Changing a minibinder against BolA-like protein 3

The target is BolA-like protein 3, with this sequence: MSWVIRLLRKSGILLLSRTRNFASGTDGEIKITQILKEKFPLASSVKVVDISGGCGAMYEIHIESEEFKEKKIVQQHQMINQALENEIKDMHGLRIFTSVPKR

The starting minibinder has this sequence: MEDYFAIYKNYSVRIRFDPKTKEFYFAVIDLKKYNDDEYPDELIFYSESELDKFSDDIRRFIEEQIAYIKKEQ

Predicted complex (target, then binder):
């Protein structure tokens, strides 16, 4: 979750819609989050953080999805690897945390 | 034990930390070698003193992850 200033109207510093950013959320974080939500439509939670100081070299991903149910950990990681196959080429690496929703 | 997971290139990297001894252990799986239903049931774990068994790039990546984990402690 990011700390944002929510602005209602466009007025030079104003950004409307679903954003809560006031100067946070890198383009890479937004892009990867969008890809993961598209590839895992049953995900209950997706969080992506650039841990390389904004360089896009290293991301930490937390994803909770029913799609991981009854999958071995390596299979879950393969699903993420496949979902991000084009983006991983431009990264140094990923830290990943997967979970299955409790209900 | 605490497990941490990373993807580096085509590798799935599992890093296991023992908070009692402060020791790290590692398992590396080449994701290109396995189909979805052929992943091994048991993993071979290596200790930190065995890092020279990995290629230089994988070893450096693992060392970076150890640093992240230590910083989070």
């Amino acid at each position: 979750m990011s700390w944002v200033i929510r602005l209602l109207r466009k007025s030079g510093i104003l950004l409307l819609s679903r954003t809560r950013n006031f100067a946070s959320g890198t383009d890479g974080e937004i892009k990867i989050t969008q890809i993961l939500k598209e590839k895992f439509p049953l995900a209950s939670s997706v969080k992506v953080v650039d841990i390389s100081g904004g360089c896009g070299a290293m991301y930490e991903i937390h994803i909770e999805s029913e799609e991981f149910k009854e999958k071995k950990i390596v299979q879950q990681h393969q699903m993420i690897n496949q979902a991000l196959e084009n983006e991983i080429k431009d990264m140094h690496g990923l830290r990943i945390f997967t979970s299955v929703p409790k209900r | 034990m605490e497990d941490y997971f990373a993807i580096y290139k085509n590798y799935s990297v599992r890093i296991r930390f023992d908070p009692k001894t402060k020791e790290f252990y590692f398992a590396v799986i080449d994701l290109k070698k396995y189909n979805d239903d052929e992943y091994p049931d048991e993993l071979i774990f290596y200790s930190e003193s065995e890092l020279d068994k990995f290629s230089d790039d994988i070893r450096r990546f693992i060392e970076e992850q150890i640093a992240y984990i230590k910083k989070e402690q």

Every structure and every effect on binding described here is a computer prediction, not a measurement.

The first mutant is F61P/E72L, in the binder's second helix. F61 rests against target M58, H92 and G93, while E72 forms a salt bridge with target R95 and lies near the like-charged target E60. Introduce this pair and what you get is a large decline in predicted binding. No reliable complex emerges, plausibly because proline both disrupts the helix and removes an aromatic contact. The starting design remains the current lead.

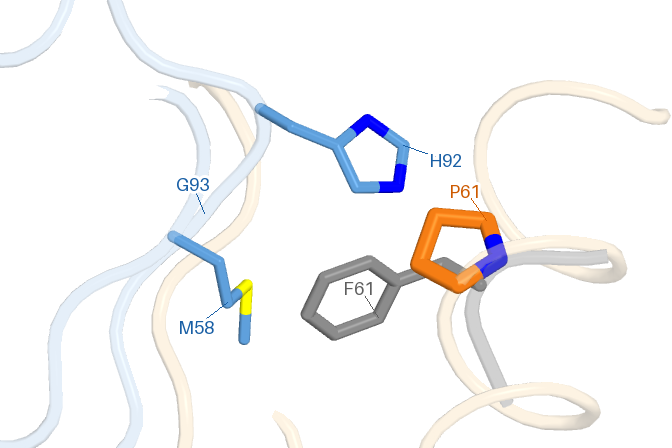
F61P beside target M58, H92 and G93, with the mutant laid onto the earlier pose, the old side chain gray, the new one orange and target residues blue. Here and below, any dashes link polar atoms that lie close in one sampled model; the description keeps to bonds found in a majority of the models.

Next comes I7V/D37L. Binder I7, in the first strand, touches target N81, L94 and I96 and shares a backbone hydrogen bond with L94; binder D37 has no lasting contact. Relative to the current lead, the mutant is predicted to disfavor complex formation. V7 keeps the backbone bond but no longer reaches N81, and binder D41 loses its salt bridge to target K72. Valine may be too short here.

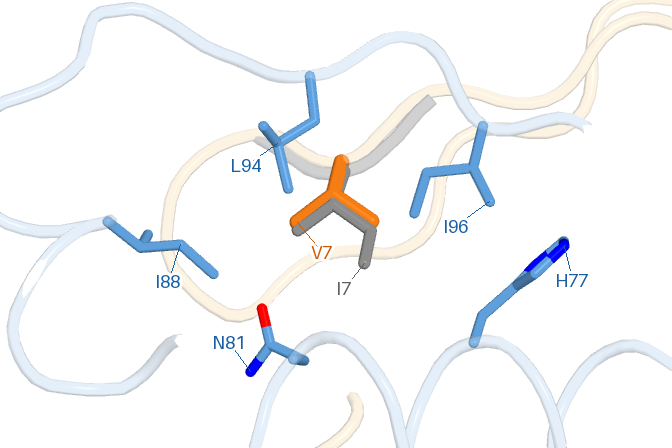
I7V among target H77, N81, I88, L94 and I96.

L31A/D37S changes two binder loop residues. L31 lies against target Q78 and N81, its backbone hydrogen-bonded to Q78, whereas D37 has no regular partner. Carrying these changes, the binder is predicted to be greatly impaired. A31 only grazes Q78 and S37 stays unengaged, so the missing leucine bulk is the likelier cause.

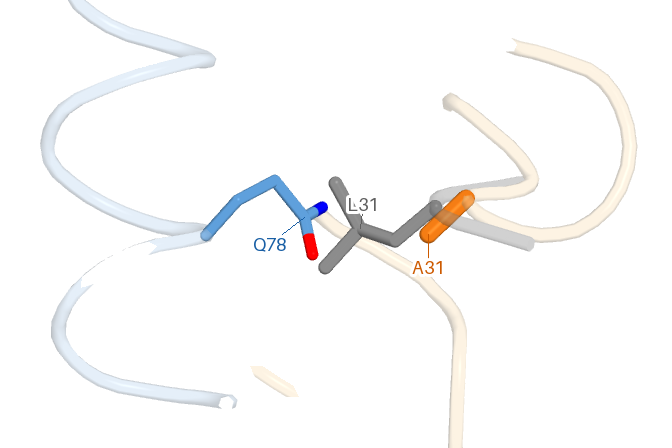
L31A beside target Q78, with the old binder laid onto the new pose.

F5I/L31A replaces that leucine again, along with binder F5, a first-strand residue that contacts target I73 and H77 and pairs its backbone with target I96. Make both changes and modelled binding falls steeply. The binder can no longer be placed with confidence. Losing the ring may compound the loss of the leucine.

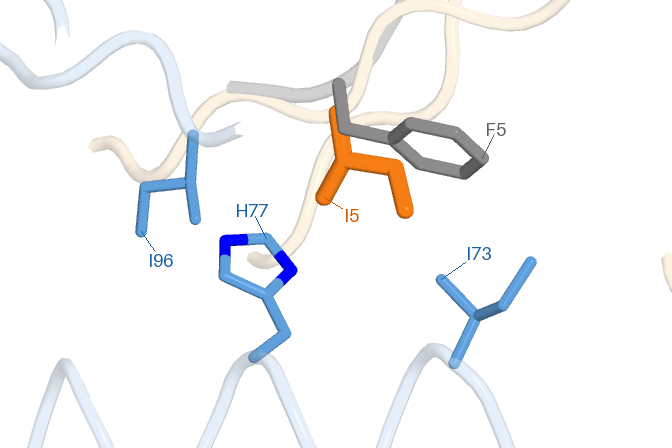
F5I with target I73, H77 and I96.

In I29L/I69L, the binder's third-strand I29 starts out against target V74, and its helical I69 just brushes target R95. Compared with the current lead, complex formation is predicted to be less favorable. Both leucines keep those contacts, but binder L31 and Y39 lose their hydrogen bonds to target Q78. Different side-chain branching may nudge the loop that carries them.

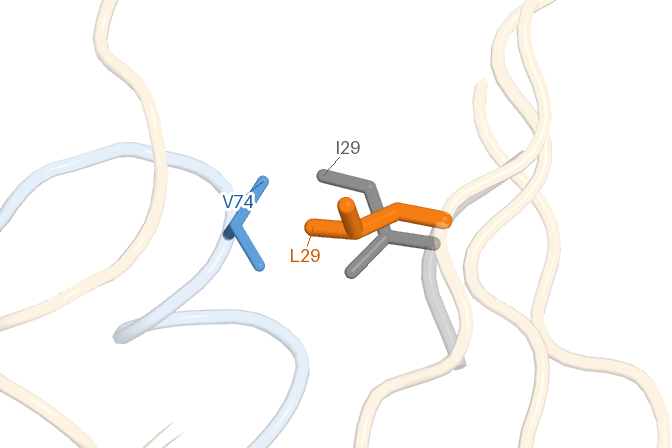
I29L next to target V74.

E64D/Y68T shortens two residues of the binder's second helix: E64, which hydrogen-bonds to target H92, and Y68, which leans on target I51 and R95. With this pair, the binder is expected to bind less well. D64 hardly reaches H92 and T68 hardly reaches R95, suggesting that this helix needs long side chains to span the gap.

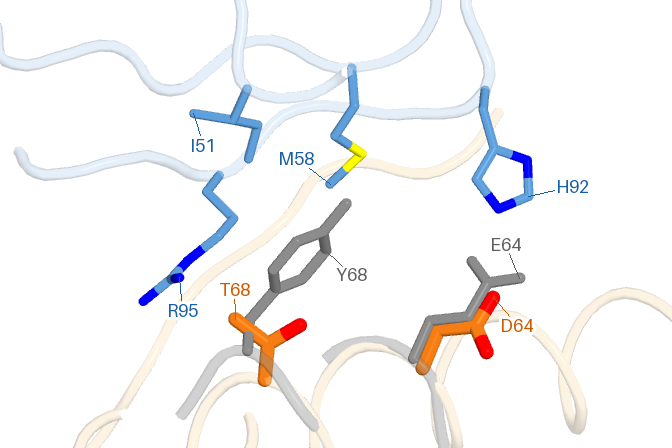
Y68T and E64D with target I51, M58, H92 and R95.

I29M/L31S alters the binder's contact with target V74, made by I29, and with target Q78 and N81, made by L31. Introduce it and the result is a large drop in computed binding. M29 finds no stable contact, and S31 only skims N81. The original branched, hydrophobic side chains probably fit this target helix better than a flexible one and a small polar one.

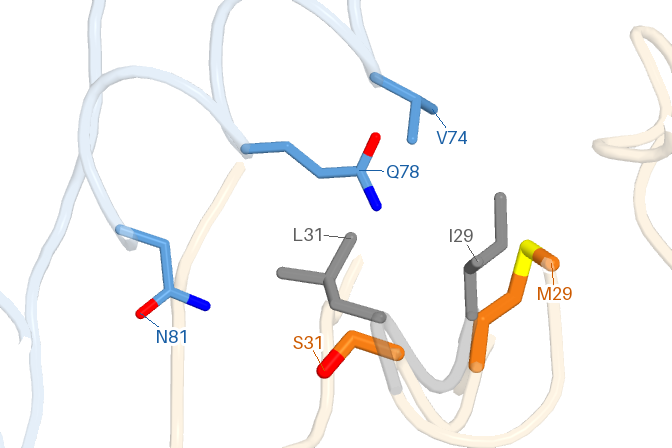
L31S and I29M with target V74, Q78 and N81.

L31P/E64K replaces the same leucine and reverses the charge of binder E64, the hydrogen-bond partner of target H92. Relative to the current lead, the prediction strongly disfavors the complex. No dependable pose is found, so contacts cannot explain the result, though proline may distort the loop and lysine may suit the histidine poorly.

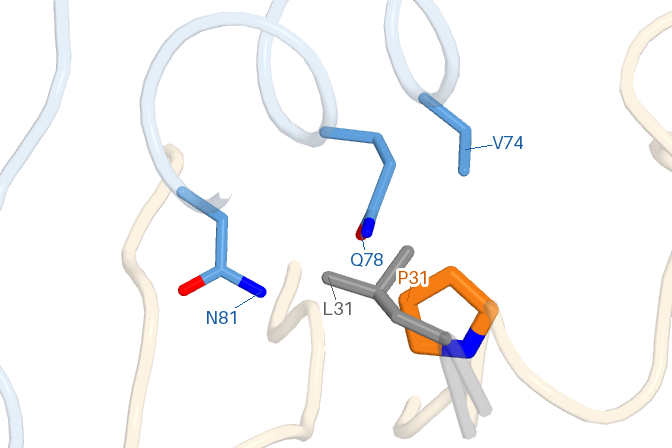
L31P near target V74, Q78 and N81.

I7M/S12D involves the binder's first two strands, where I7 touches target N81, L94 and I96 and S12 hydrogen-bonds to target H77. Carrying both changes, the binder is improved in predicted binding and becomes the current lead. M7 keeps the isoleucine's contacts and adds H77, while D12 both bonds to H77 and presses against it. The backbone of binder K9 gains a hydrogen bond to N81, although binder Y68 leaves target I51 and R95. Methionine's reach and aspartate's ability to accept hydrogen bonds may together hold the histidine more snugly.

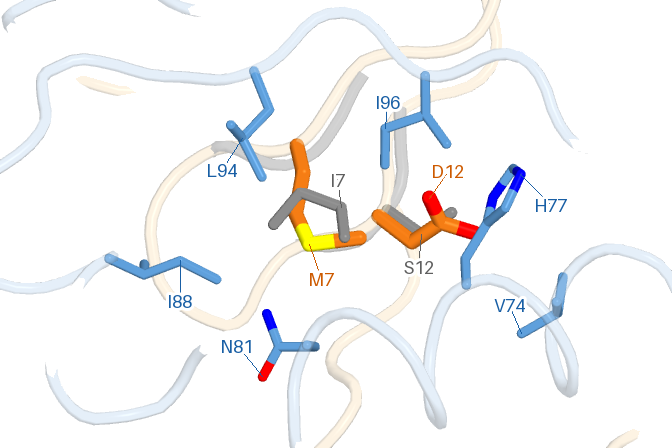
I7M and S12D with target V74, H77, N81, I88, L94 and I96.

On this new background, K9Y/E72Y replaces binder K9, with its backbone bond to target N81, and binder E72, with its salt bridge to target R95. Add the two tyrosines and predicted binding declines sharply. Y9 has no consistent partner, Y72 meets target S52, and the pose shifts, taking binder F5 off target I73 and I96 and binder M7 off target H77. That disturbance of the first strand probably outweighs the new contacts.

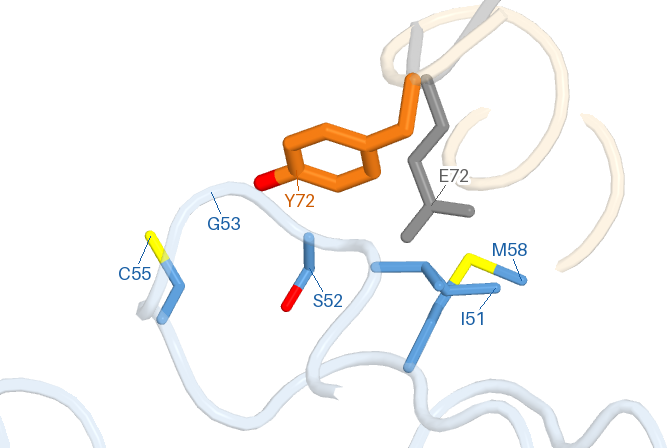
E72Y with target I51, S52, G53, C55 and M58, the old binder laid onto the new pose.

F5L/M7A changes the first strand twice. Binder F5 covers target I73 and H77, and binder M7 covers target H77, N81, L94 and I96. Against the current lead, this mutant is computed to be far less favorable for complex formation. It yields no trustworthy pose. Smaller side chains presumably leave too little packing to support the backbone pairing with the target's strand.

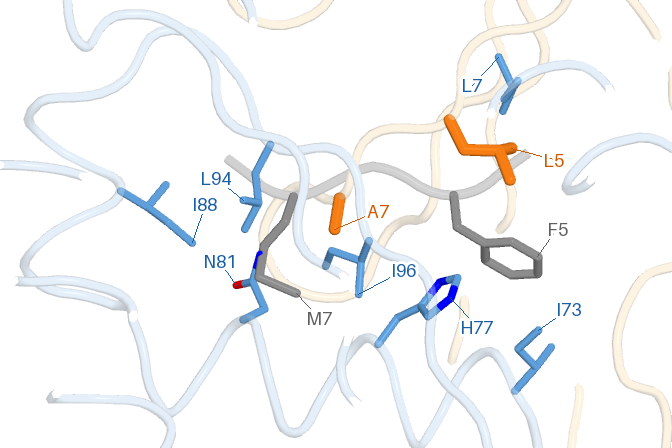
M7A and F5L with target L7, I73, H77, N81, I88, L94 and I96.

Y39P/Q65E changes binder loop residue Y39, now lying on target V74 and Q75, and binder helix residue Q65, in faint contact with target M58 and R95. With these changes the binder is predicted to bind better, and both pass into the current lead. P39 only grazes target K72, but E65 forms a salt bridge with R95 and binder Y68 returns to that arginine. Binder E72 gives up its own bridge, and binder D36 loses a backbone bond to Q75. Position 65 may be the better place for a negative charge, or proline may steady the loop; this mutant cannot separate the two.

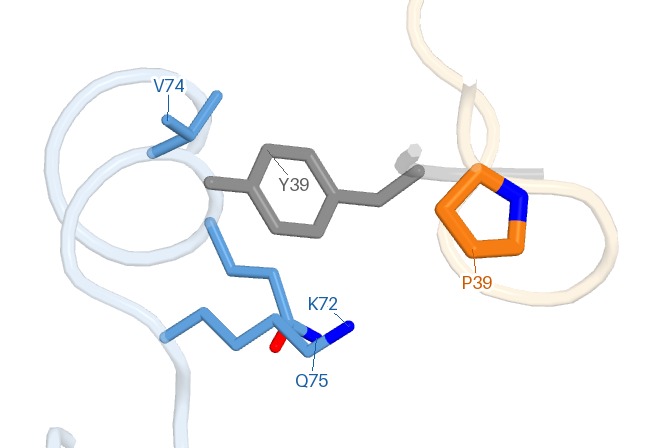
Y39P with target K72, V74 and Q75.

M7W/D12Y puts large rings in place of binder M7 and D12, which both contact target H77, with M7 also reaching target N81, L94 and I96. Introduce them and you get a large loss of modelled binding. No convincing complex forms, perhaps because the space around H77 cannot take so much bulk.

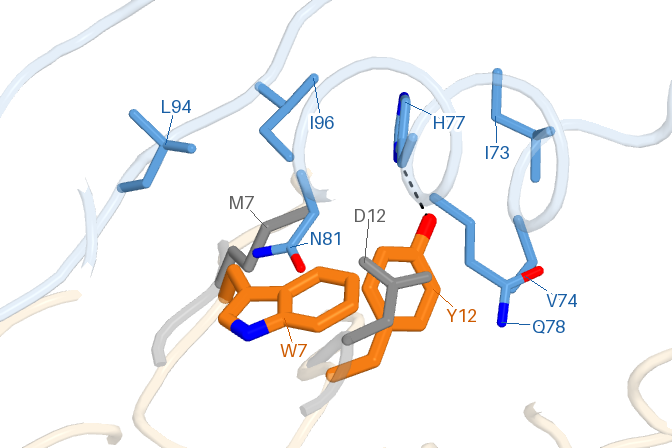
M7W and D12Y with target I73, V74, H77, Q78, N81, L94 and I96.

F5V/D36H exchanges binder F5, seated on target I73 and H77, and binder D36, now without a steady partner. Relative to the current lead, complex formation is predicted to suffer greatly. H36 gains contact with target Q75, but V5 keeps only H77, losing I73 and the backbone bond to target I96. Valine seems too small to anchor the strand.

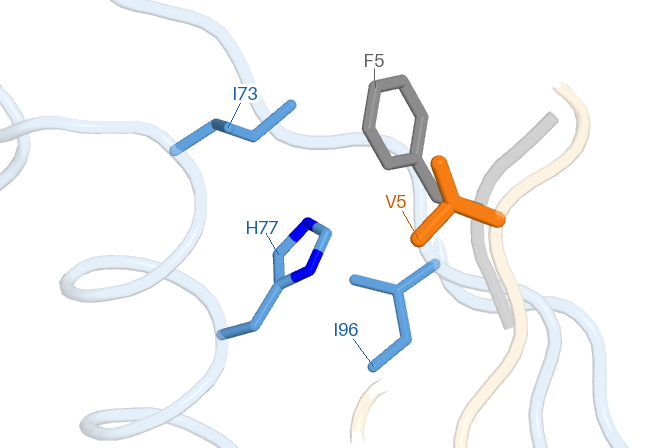
F5V with target I73, H77 and I96.

F5L/D36L puts leucine at the same two binder sites, replacing the ring on target I73 and H77 and the unengaged aspartate. So changed, the binder is severely impaired in computed binding. L36 meets target Q75 and binder Y4 engages target R95, yet L5 also loses I73 and the bond to target I96. Hydrophobicity alone apparently cannot substitute for the ring.

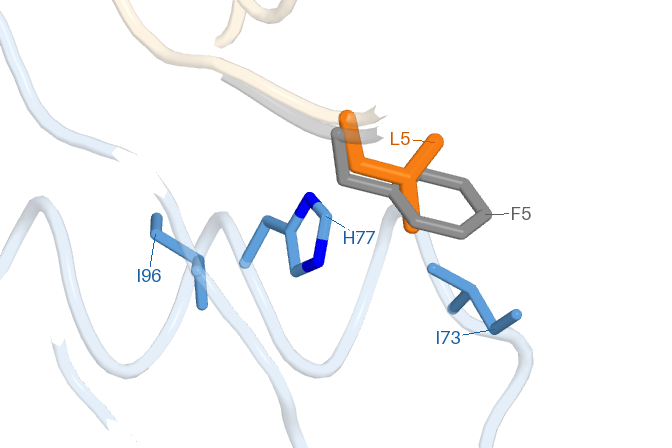
F5L with target I73, H77 and I96.

F5I/D12R changes binder F5, on target I73 and H77, together with binder D12, which hydrogen-bonds to that histidine. Put these in and predicted binding drops a long way, with no clear placement on the target. The missing ring is again a suspect, and a long, positive arginine may fit poorly where aspartate sat.

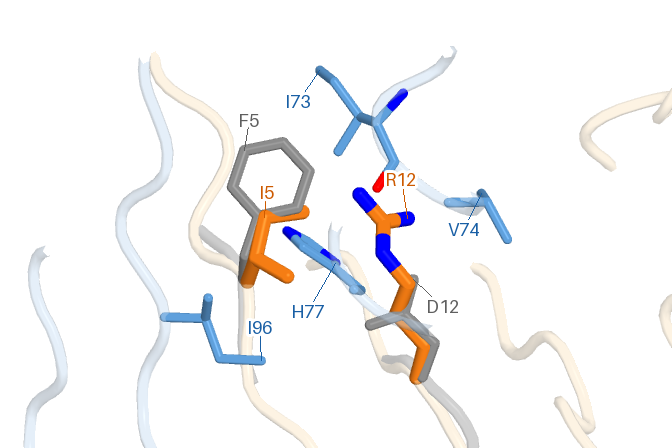
F5I and D12R with target I73, V74, H77 and I96, the mutant laid onto the earlier pose.

M7S/L31P replaces binder M7, nestled among target H77, N81, L94 and I96, and binder L31, which rests on target Q78 and N81. Compared with the current lead, the mutant is predicted to disfavor the complex. It adopts a different pose, in which S7 hydrogen-bonds with H77 and the I96 backbone and P31 lies on target R95. These contacts may partly make up for the lost packing, but they say little about the original arrangement.

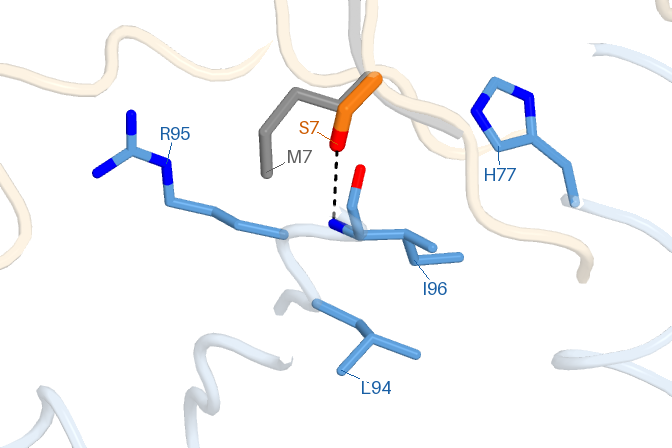
M7S with target H77, L94, R95 and I96, the old binder laid onto the new pose.

F5Y/D36P adds a hydroxyl to the binder ring touching target I73 and H77, and swaps the binder's unengaged D36 for proline. Carrying this pair, the binder improves in predicted binding and becomes the current lead. Y5 preserves the ring's contacts and the backbone bond to target I96, P36 settles against target Q75, and binder P39 now rests on target K72. Tyrosine probably maintains the anchor while proline shapes the loop, though neither change is tested alone.

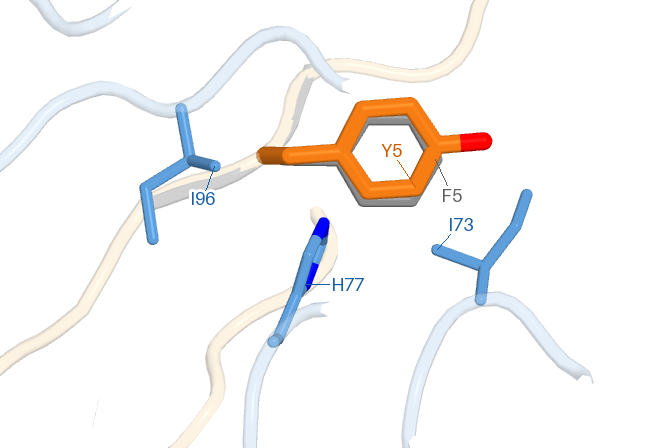
F5Y with target I73, H77 and I96.

The best design overall carries F5Y/I7M/S12D/D36P/Y39P/Q65E and is predicted to bind far better than the start. Its sequence is: MEDYYAMYKNYDVRIRFDPKTKEFYFAVIDLKKYNPDEPPDELIFYSESELDKFSDDIRRFIEEEIAYIKKEQ

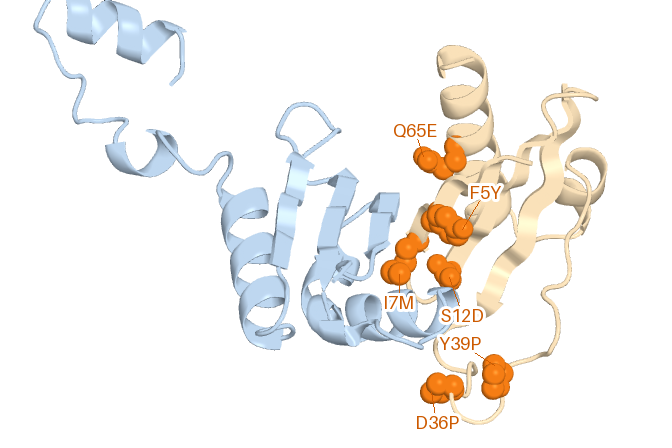
The whole final complex, with the target pale blue, the binder pale orange and side chains that differ from the start as orange spheres.

The predictions favor a binder whose first strand pairs with the backbone of target L94 and I96 while its side chains surround target H77. That means an aromatic ring at binder position 5, a long, flexible hydrophobic residue such as methionine at 7, and a small hydrogen-bonding residue such as aspartate at 12. Along the target helix from V74 to N81, they favor keeping binder I29 and L31, with prolines at binder 36 and 39 against target Q75 and K72. On the binder's second helix they favor F61 and E64 by target H92, and E65 and Y68 by target R95.

They disfavor aliphatic residues at binder position 5, small or very bulky ones at 7, large ones at 12, replacing I29 or L31, and shortening the helix's contact residues or putting proline among them. Because every mutant carries two changes, each of these single-position preferences remains an inference.